# Shaping an antibody against a DUF4313 protein

A phenylalanine stands on a loop of the DUF4313 domain-containing protein from *Ruminococcus gnavus*, and both chains of our starting antibody Fv meet around it.

Target: MTNRRILDYNWEYGTEKIMIHVGKYESGGLYIGMLCEIDGNLEFFSDLTKNIPGYELAYNEAYITYDFRKSNLAFIERYKLGVLKPAYARSGFCTYPMVAFDLKRLAELDPEGTKQFAQQVGIELG

Starting design: VH: EVQLVESGGGLVQPGGSLRLSCAASGFTLDNSSIHWVRQAPGKGLEWIGEIYVPRILQNVHEKFKDRFTISVDKAKNSAYLQMNSLRAEDTAVYYCTRTERDSDTDYITYVWGQGTLVTVSS VL: DIQLTQSPSSLSASVGDRVTITCRASESDPYLLIGGLQWYQQKPGKAPKLLIYAADHLESGVPSRFSGSGSGTDFTLTISSLQPEDFATYYCQQNWGGWTFGQGTKLEIK

Predicted structure:
Amino acid sequence: MTNRRILDYNWEYGTEKIMIHVGKYESGGLYIGMLCEIDGNLEFFSDLTKNIPGYELAYNEAYITYDFRKSNLAFIERYKLGVLKPAYARSGFCTYPMVAFDLKRLAELDPEGTKQFAQQVGIELG
Amino acid sequence: EVQLVESGGGLVQPGGSLRLSCAASGFTLDNSSIHWVRQAPGKGLEWIGEIYVPRILQNVHEKFKDRFTISVDKAKNSAYLQMNSLRAEDTAVYYCTRTERDSDTDYITYVWGQGTLVTVSS
Amino acid sequence: DIQLTQSPSSLSASVGDRVTITCRASESDPYLLIGGLQWYQQKPGKAPKLLIYAADHLESGVPSRFSGSGSGTDFTLTISSLQPEDFATYYCQQNWGGWTFGQGTKLEIK
């Protein structure tokens, strides 16, 4: 049973009701995605983060996916999910900004997902 | 072999309507964004809007949103620009263009059509 | 909306010249730092042709005399040694949220 909070995601195509999902990539980095509810079921909406190998990241740092990146950065700022860093990664045609996420804030929005992530990376939530 | 072909342009009176088609061949639109861009004679490029095909959601520039609508028919592998309440200043060559990011390589494919001329004149 | 202003609006040059065209985004646009700027070449009666993506990456098949640079709000397209086929109109374009084109720079033979 999830205690995820419902948030407004404002993007180029309007406004959607979504919940964040905090997880971990198999490579070990922080994953954040977005879910929506369709007919009483949670469905994948979009990724917020992008896994880019070959870059060293702190446990709370992640790159933001290229698709809808303006809206994703605005969403991160609106809900105070983290701080944009002056670092970025490049892959193919795309440039990915880095955000240092606030795990305590993420725990307010996805308590169970953030708790599991913190345990997996050995971090105490406050 | 990958192509976009616009059609449906022509002469139309002010206040009239016109529907442009953008037919894709050599690939399917399913994972693409399709953009419409116009260019008045002797003028620069102007973005009209896009449709994000995976979710069939449009983003039309504020300037056009009350008169223009973008749609897609996946079965016909085609996108459309519906233009209503046309004015003389809408006279332009209309291009459709595709972008699609490969999530594995992050390469972005760009494809442009040849354009179709719309003339709005009494 | 992000506005893109190209400079100059038109330019006369000779074959072999080094040409520089600039594109400036509106003042309050720090998210352009993530490299969402393209350059296109367009010849009369033809669709635009992509030259540069992500500010400084050369599209496949484009001659190496073309290069792009910049970040933030200030971007530059450079042609290191102008060739006869380079006389065209050049547009910068950003893809932040929606698309915006610069007004264009017409490059003419002197």

All structures and effects on binding described here are computed predictions, with no laboratory measurement behind them. HC and LC mark the antibody's heavy and light chains, each numbered sequentially. Every mutant is built on the template, the best design so far, and its changes carry forward only if it becomes the new template.

## 1. HC R101Q

Q: In CDR-H3, HC R101 forms a salt bridge with target D67 and rests against Y66 and C94, but lies near the positive K50. What does HC R101Q do?

A: It is predicted to be harmful. Glutamine touches target C94 and hydrogen-bonds to Y96, but leaves D67. Losing that partner probably outweighs any relief from charge repulsion.

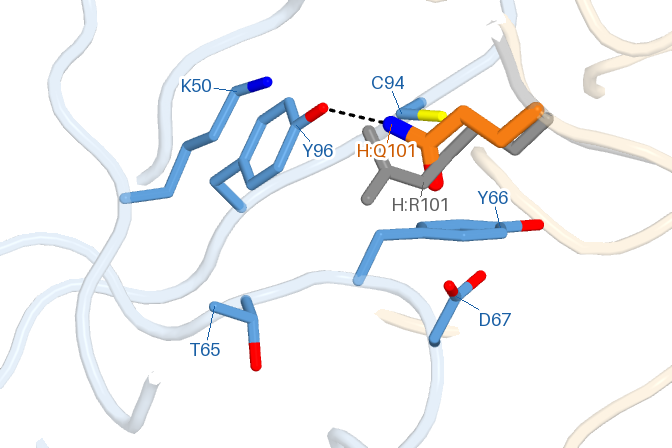
HC R101Q, with the old side chain gray, the new one orange and target residues including K50, D67 and Y96 blue. Throughout, dashed lines are the polar contacts of just the one model drawn; only those that persist from model to model count as bonds in the text.

## 2. HC I108L and LC E59D

Q: HC I108 in CDR-H3 nestles among target Y66, F93 and C94, while LC E59 in CDR-L2 has no steady contact. How do HC I108L and LC E59D fare?

A: The mutant scores far below the template and cannot be placed confidently on the target. Isoleucine's shape may matter here, though neither change is tested alone.

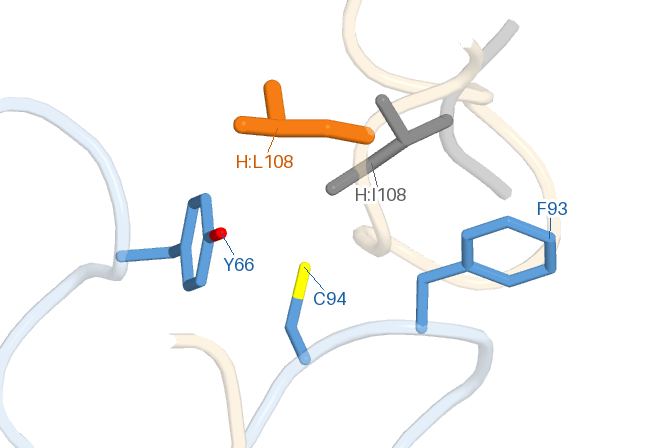
HC I108L laid onto the earlier pose, beside target Y66, F93 and C94.

## 3. HC R55Y and LC E59N

Q: HC R55 in CDR-H2 lies against target F45 and hydrogen-bonds to its backbone. What if HC R55Y accompanies LC E59N, at that same noncontacting position?

A: The pair is predicted to be very harmful. No reliable binding pose emerges. Tyrosine may fail to replace arginine's backbone bond, but this mutant and the previous one also share the loss of LC E59.

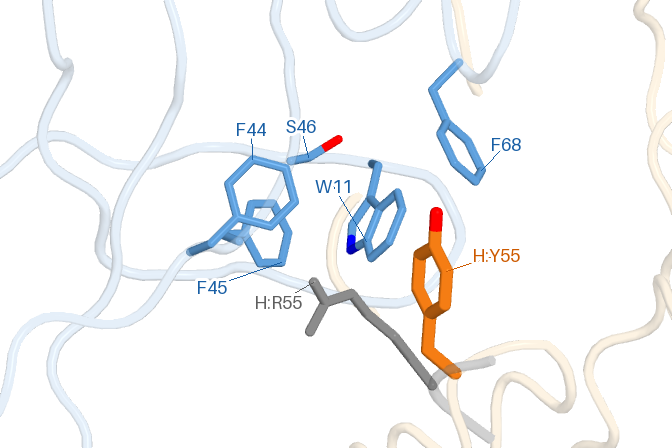
HC R55Y with target W11, F44, F45 and F68.

## 4. LC I34L

Q: LC I34 in CDR-L1 touches target T95 and P97, and its backbone hydrogen-bonds to T95. Does LC I34L matter?

A: It is predicted to be harmless, with no gain, so the template stays. Leucine keeps those contacts and adds target Y88, suggesting that either aliphatic shape fits.

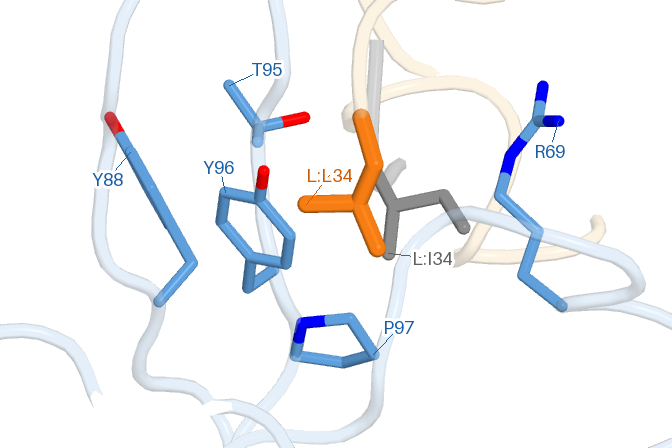
LC I34L with target Y88, T95 and P97.

## 5. HC D106N and LC Y31G

Q: HC D106 in CDR-H3 makes a salt bridge with target K50 and hydrogen bonds with S91, Y96 and the F93 backbone. LC Y31 in CDR-L1 has no steady partner. What follows from HC D106N with LC Y31G?

A: This mutant scores far below the template, and its pose is uncertain. Neutralizing the aspartate plausibly weakens its polar network, although glycine could also loosen CDR-L1.

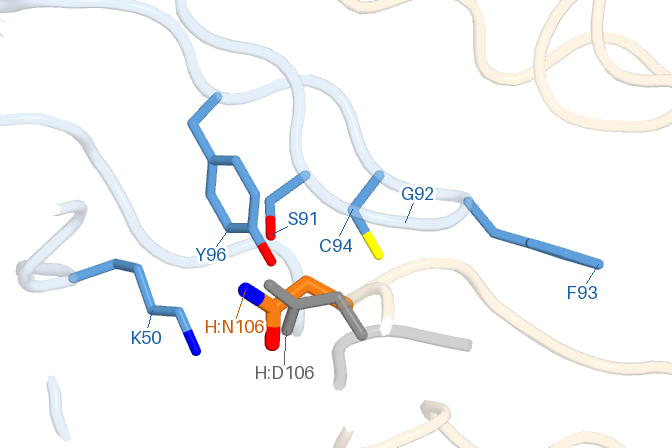
HC D106N laid onto the earlier pose, among target K50, S91, F93 and Y96.

## 6. LC D56V and LC G97N

Q: LC D56 in CDR-L2 forms a salt bridge with target R90, and LC G97 in CDR-L3 grazes target E12 and K70. What about LC D56V with LC G97N?

A: Together they are predicted to be very harmful, leaving no dependable pose. Either the missing charge or crowding where glycine sat might be responsible.

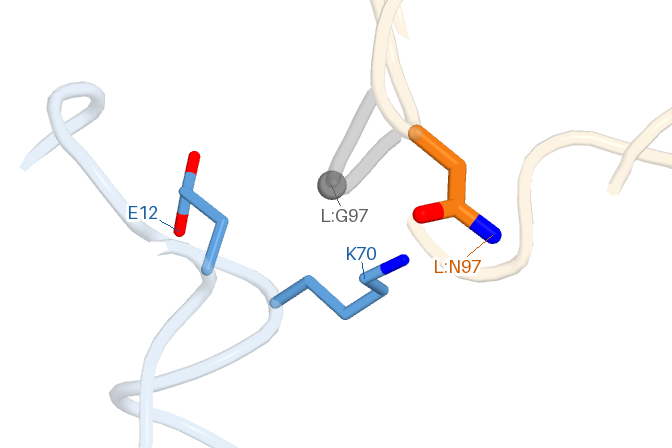
LC G97N beside target E12 and K70.

## 7. HC L57G and HC R101H

Q: HC L57 in CDR-H2 leans on target W11 and Y13, while HC R101 pairs with target D67. Where do HC L57G and HC R101H take us?

A: The mutant scores above the template and replaces it. Histidine hydrogen-bonds to target D67, perhaps keeping the partner glutamine lost while easing repulsion from K50. Glycine only brushes target Y13, but HC Y52 gains target W11, and the LC G35 backbone bonds to target Y66. Neither change can claim sole credit.

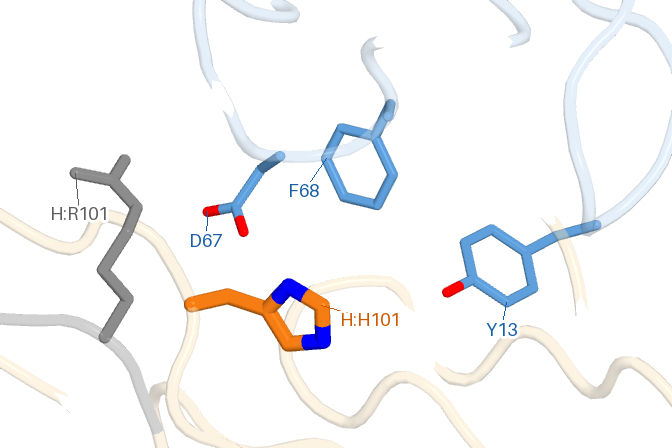
HC R101H near target Y13, D67 and F68, with the old binder laid onto the new pose.

## 8. LC Y31M and LC N95D

Q: LC Y31 now rests on target P86 and Y88, and LC N95 in CDR-L3 hydrogen-bonds to target Y66 and R69. How do LC Y31M and LC N95D compare?

A: They score below the template. Aspartate gains a salt bridge with target R69, methionine shifts to target R69 and T95, and LC G35 loses its bond. The rearranged CDR-L1 contacts may cost more than the bridge returns.

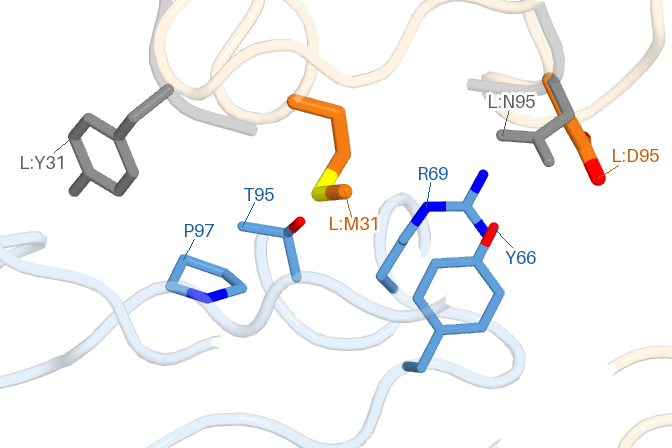
LC Y31M and LC N95D near target Y66, R69 and T95, with the old binder laid onto the new pose.

## 9. LC D56A

Q: LC D56 still pairs with target R90. What happens with LC D56A alone?

A: The change is predicted to be harmless, scoring level with the template, which stays. Alanine makes no steady contact, so the bridge seems dispensable. Suspicion in mutant 6 shifts toward LC G97N or valine itself.

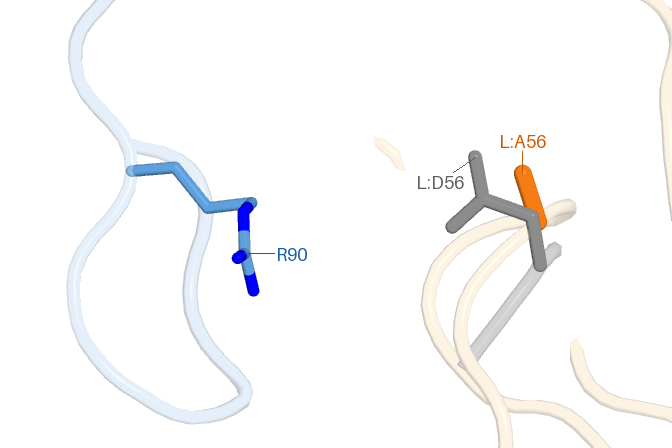
LC D56A beside target R90.

## 10. HC S33I

Q: HC S33 in CDR-H1 scarcely reaches target Y13. What do you expect from HC S33I?

A: It is predicted to be helpful and joins the template. Isoleucine also only skims target Y13, so the contacts do not explain the gain.

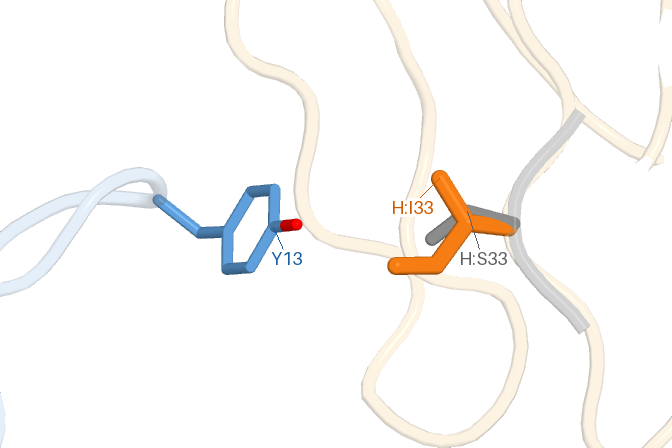
HC S33I beside target Y13.

## 11. HC N59K and LC G35Q

Q: HC N59 in CDR-H2 touches target E12 and Y13, and LC G35 in CDR-L1 bonds through its backbone to target Y66. What comes of HC N59K with LC G35Q?

A: The mutant scores below the template. Lysine keeps the same neighbors. Glutamine presses against target Y66, R69, C94 and T95, trading the Y66 bond for one to the T95 backbone. Crowding is possible, though lysine may share the blame.

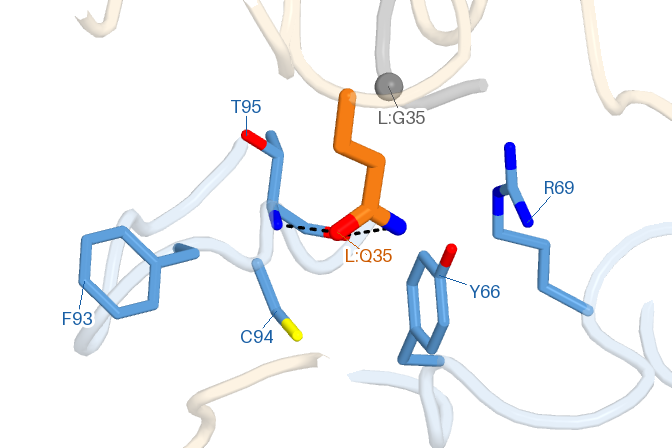
LC G35Q among target Y66, R69, C94 and T95.

## 12. LC N95W

Q: LC N95 hydrogen-bonds to target Y66 and R69. How does LC N95W fare?

A: It scores above the template and is carried forward. Tryptophan makes just a backbone bond to target R69, while LC A54 gains contact with target F93. The bulky ring may act indirectly, by settling nearby loops.

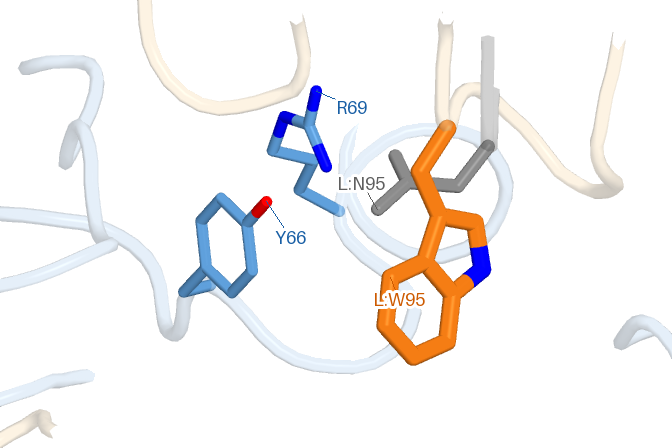
LC N95W with target Y66 and R69.

## 13. LC I34F

Q: LC I34 now sits in only faint contact with target Y88, R90 and T95. What does LC I34F bring?

A: It is predicted to be very harmful. The ring meets target A87, Y88 and T95, but LC L32 loses its backbone bond to target R69, LC Y31 leaves target P86, and HC H101 loses packing against target D67. Unlike leucine, phenylalanine seems large enough to displace its neighbors.

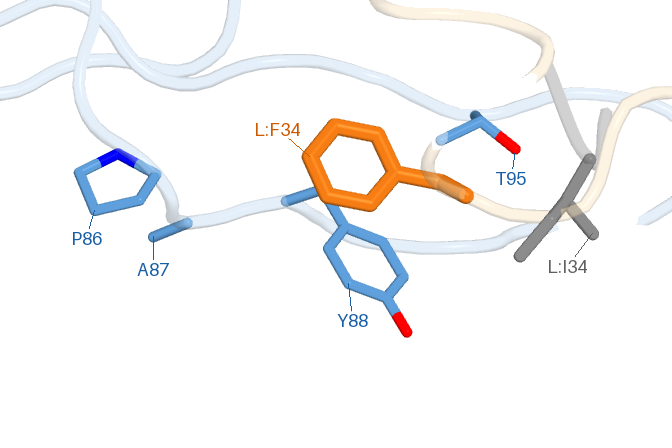
LC I34F near target A87, Y88 and T95, with the old binder laid onto the new pose.

## 14. HC Y107S and LC G35S

Q: HC Y107 in CDR-H3 lies against target F93, and LC G35 holds its bond to target Y66. What is the effect of HC Y107S with LC G35S?

A: The pair scores below the template. Both contacts survive, and LC S35 adds a hydrogen bond to target T95. However, LC L32 loses its bond to target R69 and HC D106 leaves target C94. Replacing glycine may again disturb the fit, or the tyrosine ring may be missed.

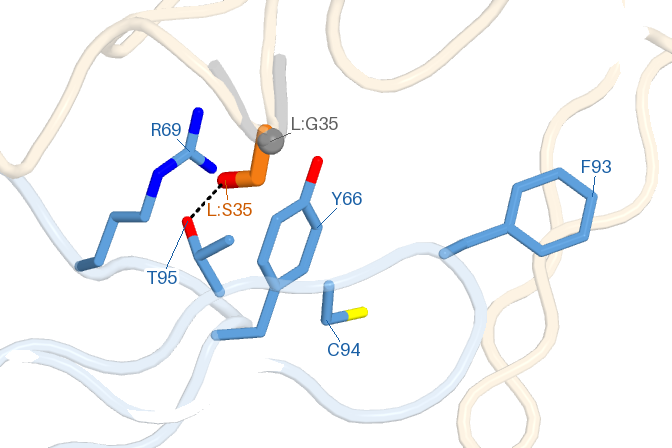
LC G35S among target Y66, R69, C94 and T95.

## What the target wants

The best design is mutant 12, which carries HC S33I, HC L57G, HC R101H and LC N95W. It scores far above the start, with a confidently predicted interface.

Final design: VH: EVQLVESGGGLVQPGGSLRLSCAASGFTLDNSIIHWVRQAPGKGLEWIGEIYVPRIGQNVHEKFKDRFTISVDKAKNSAYLQMNSLRAEDTAVYYCTRTEHDSDTDYITYVWGQGTLVTVSS VL: DIQLTQSPSSLSASVGDRVTITCRASESDPYLLIGGLQWYQQKPGKAPKLLIYAADHLESGVPSRFSGSGSGTDFTLTISSLQPEDFATYYCQQWWGGWTFGQGTKLEIK

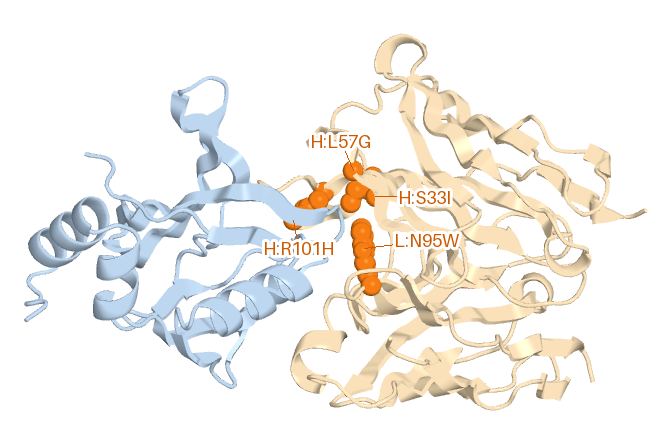
The final complex, with the target pale blue, the binder pale orange and side chains that differ from the start as orange spheres.

The predictions favor a polar center in CDR-H3: aspartate at HC 106 for target K50, S91 and Y96, and a partner for target D67, such as histidine, at HC 101. Around target F93 they favor aromatic and aliphatic groups, supplied by HC Y107, HC I108, HC Y110 and LC Y53. On one flank, HC E50, Y52 and R55 cover the target's aromatic W11, Y13 and F45. On the other, the backbones of LC L32 and W95 hold target R69.

Single changes support isoleucine at HC 33, tryptophan at LC 95 and an aliphatic residue at LC 34, while the LC D56 salt bridge appears optional. Paired changes suggest, less firmly, keeping glycine at LC 35 and LC 97 and leaving HC R55, D106 and I108 alone. The predictions argue against abandoning target D67 or adding bulk at LC 34 and LC 35, where new contacts tend to come at the expense of existing backbone hydrogen bonds.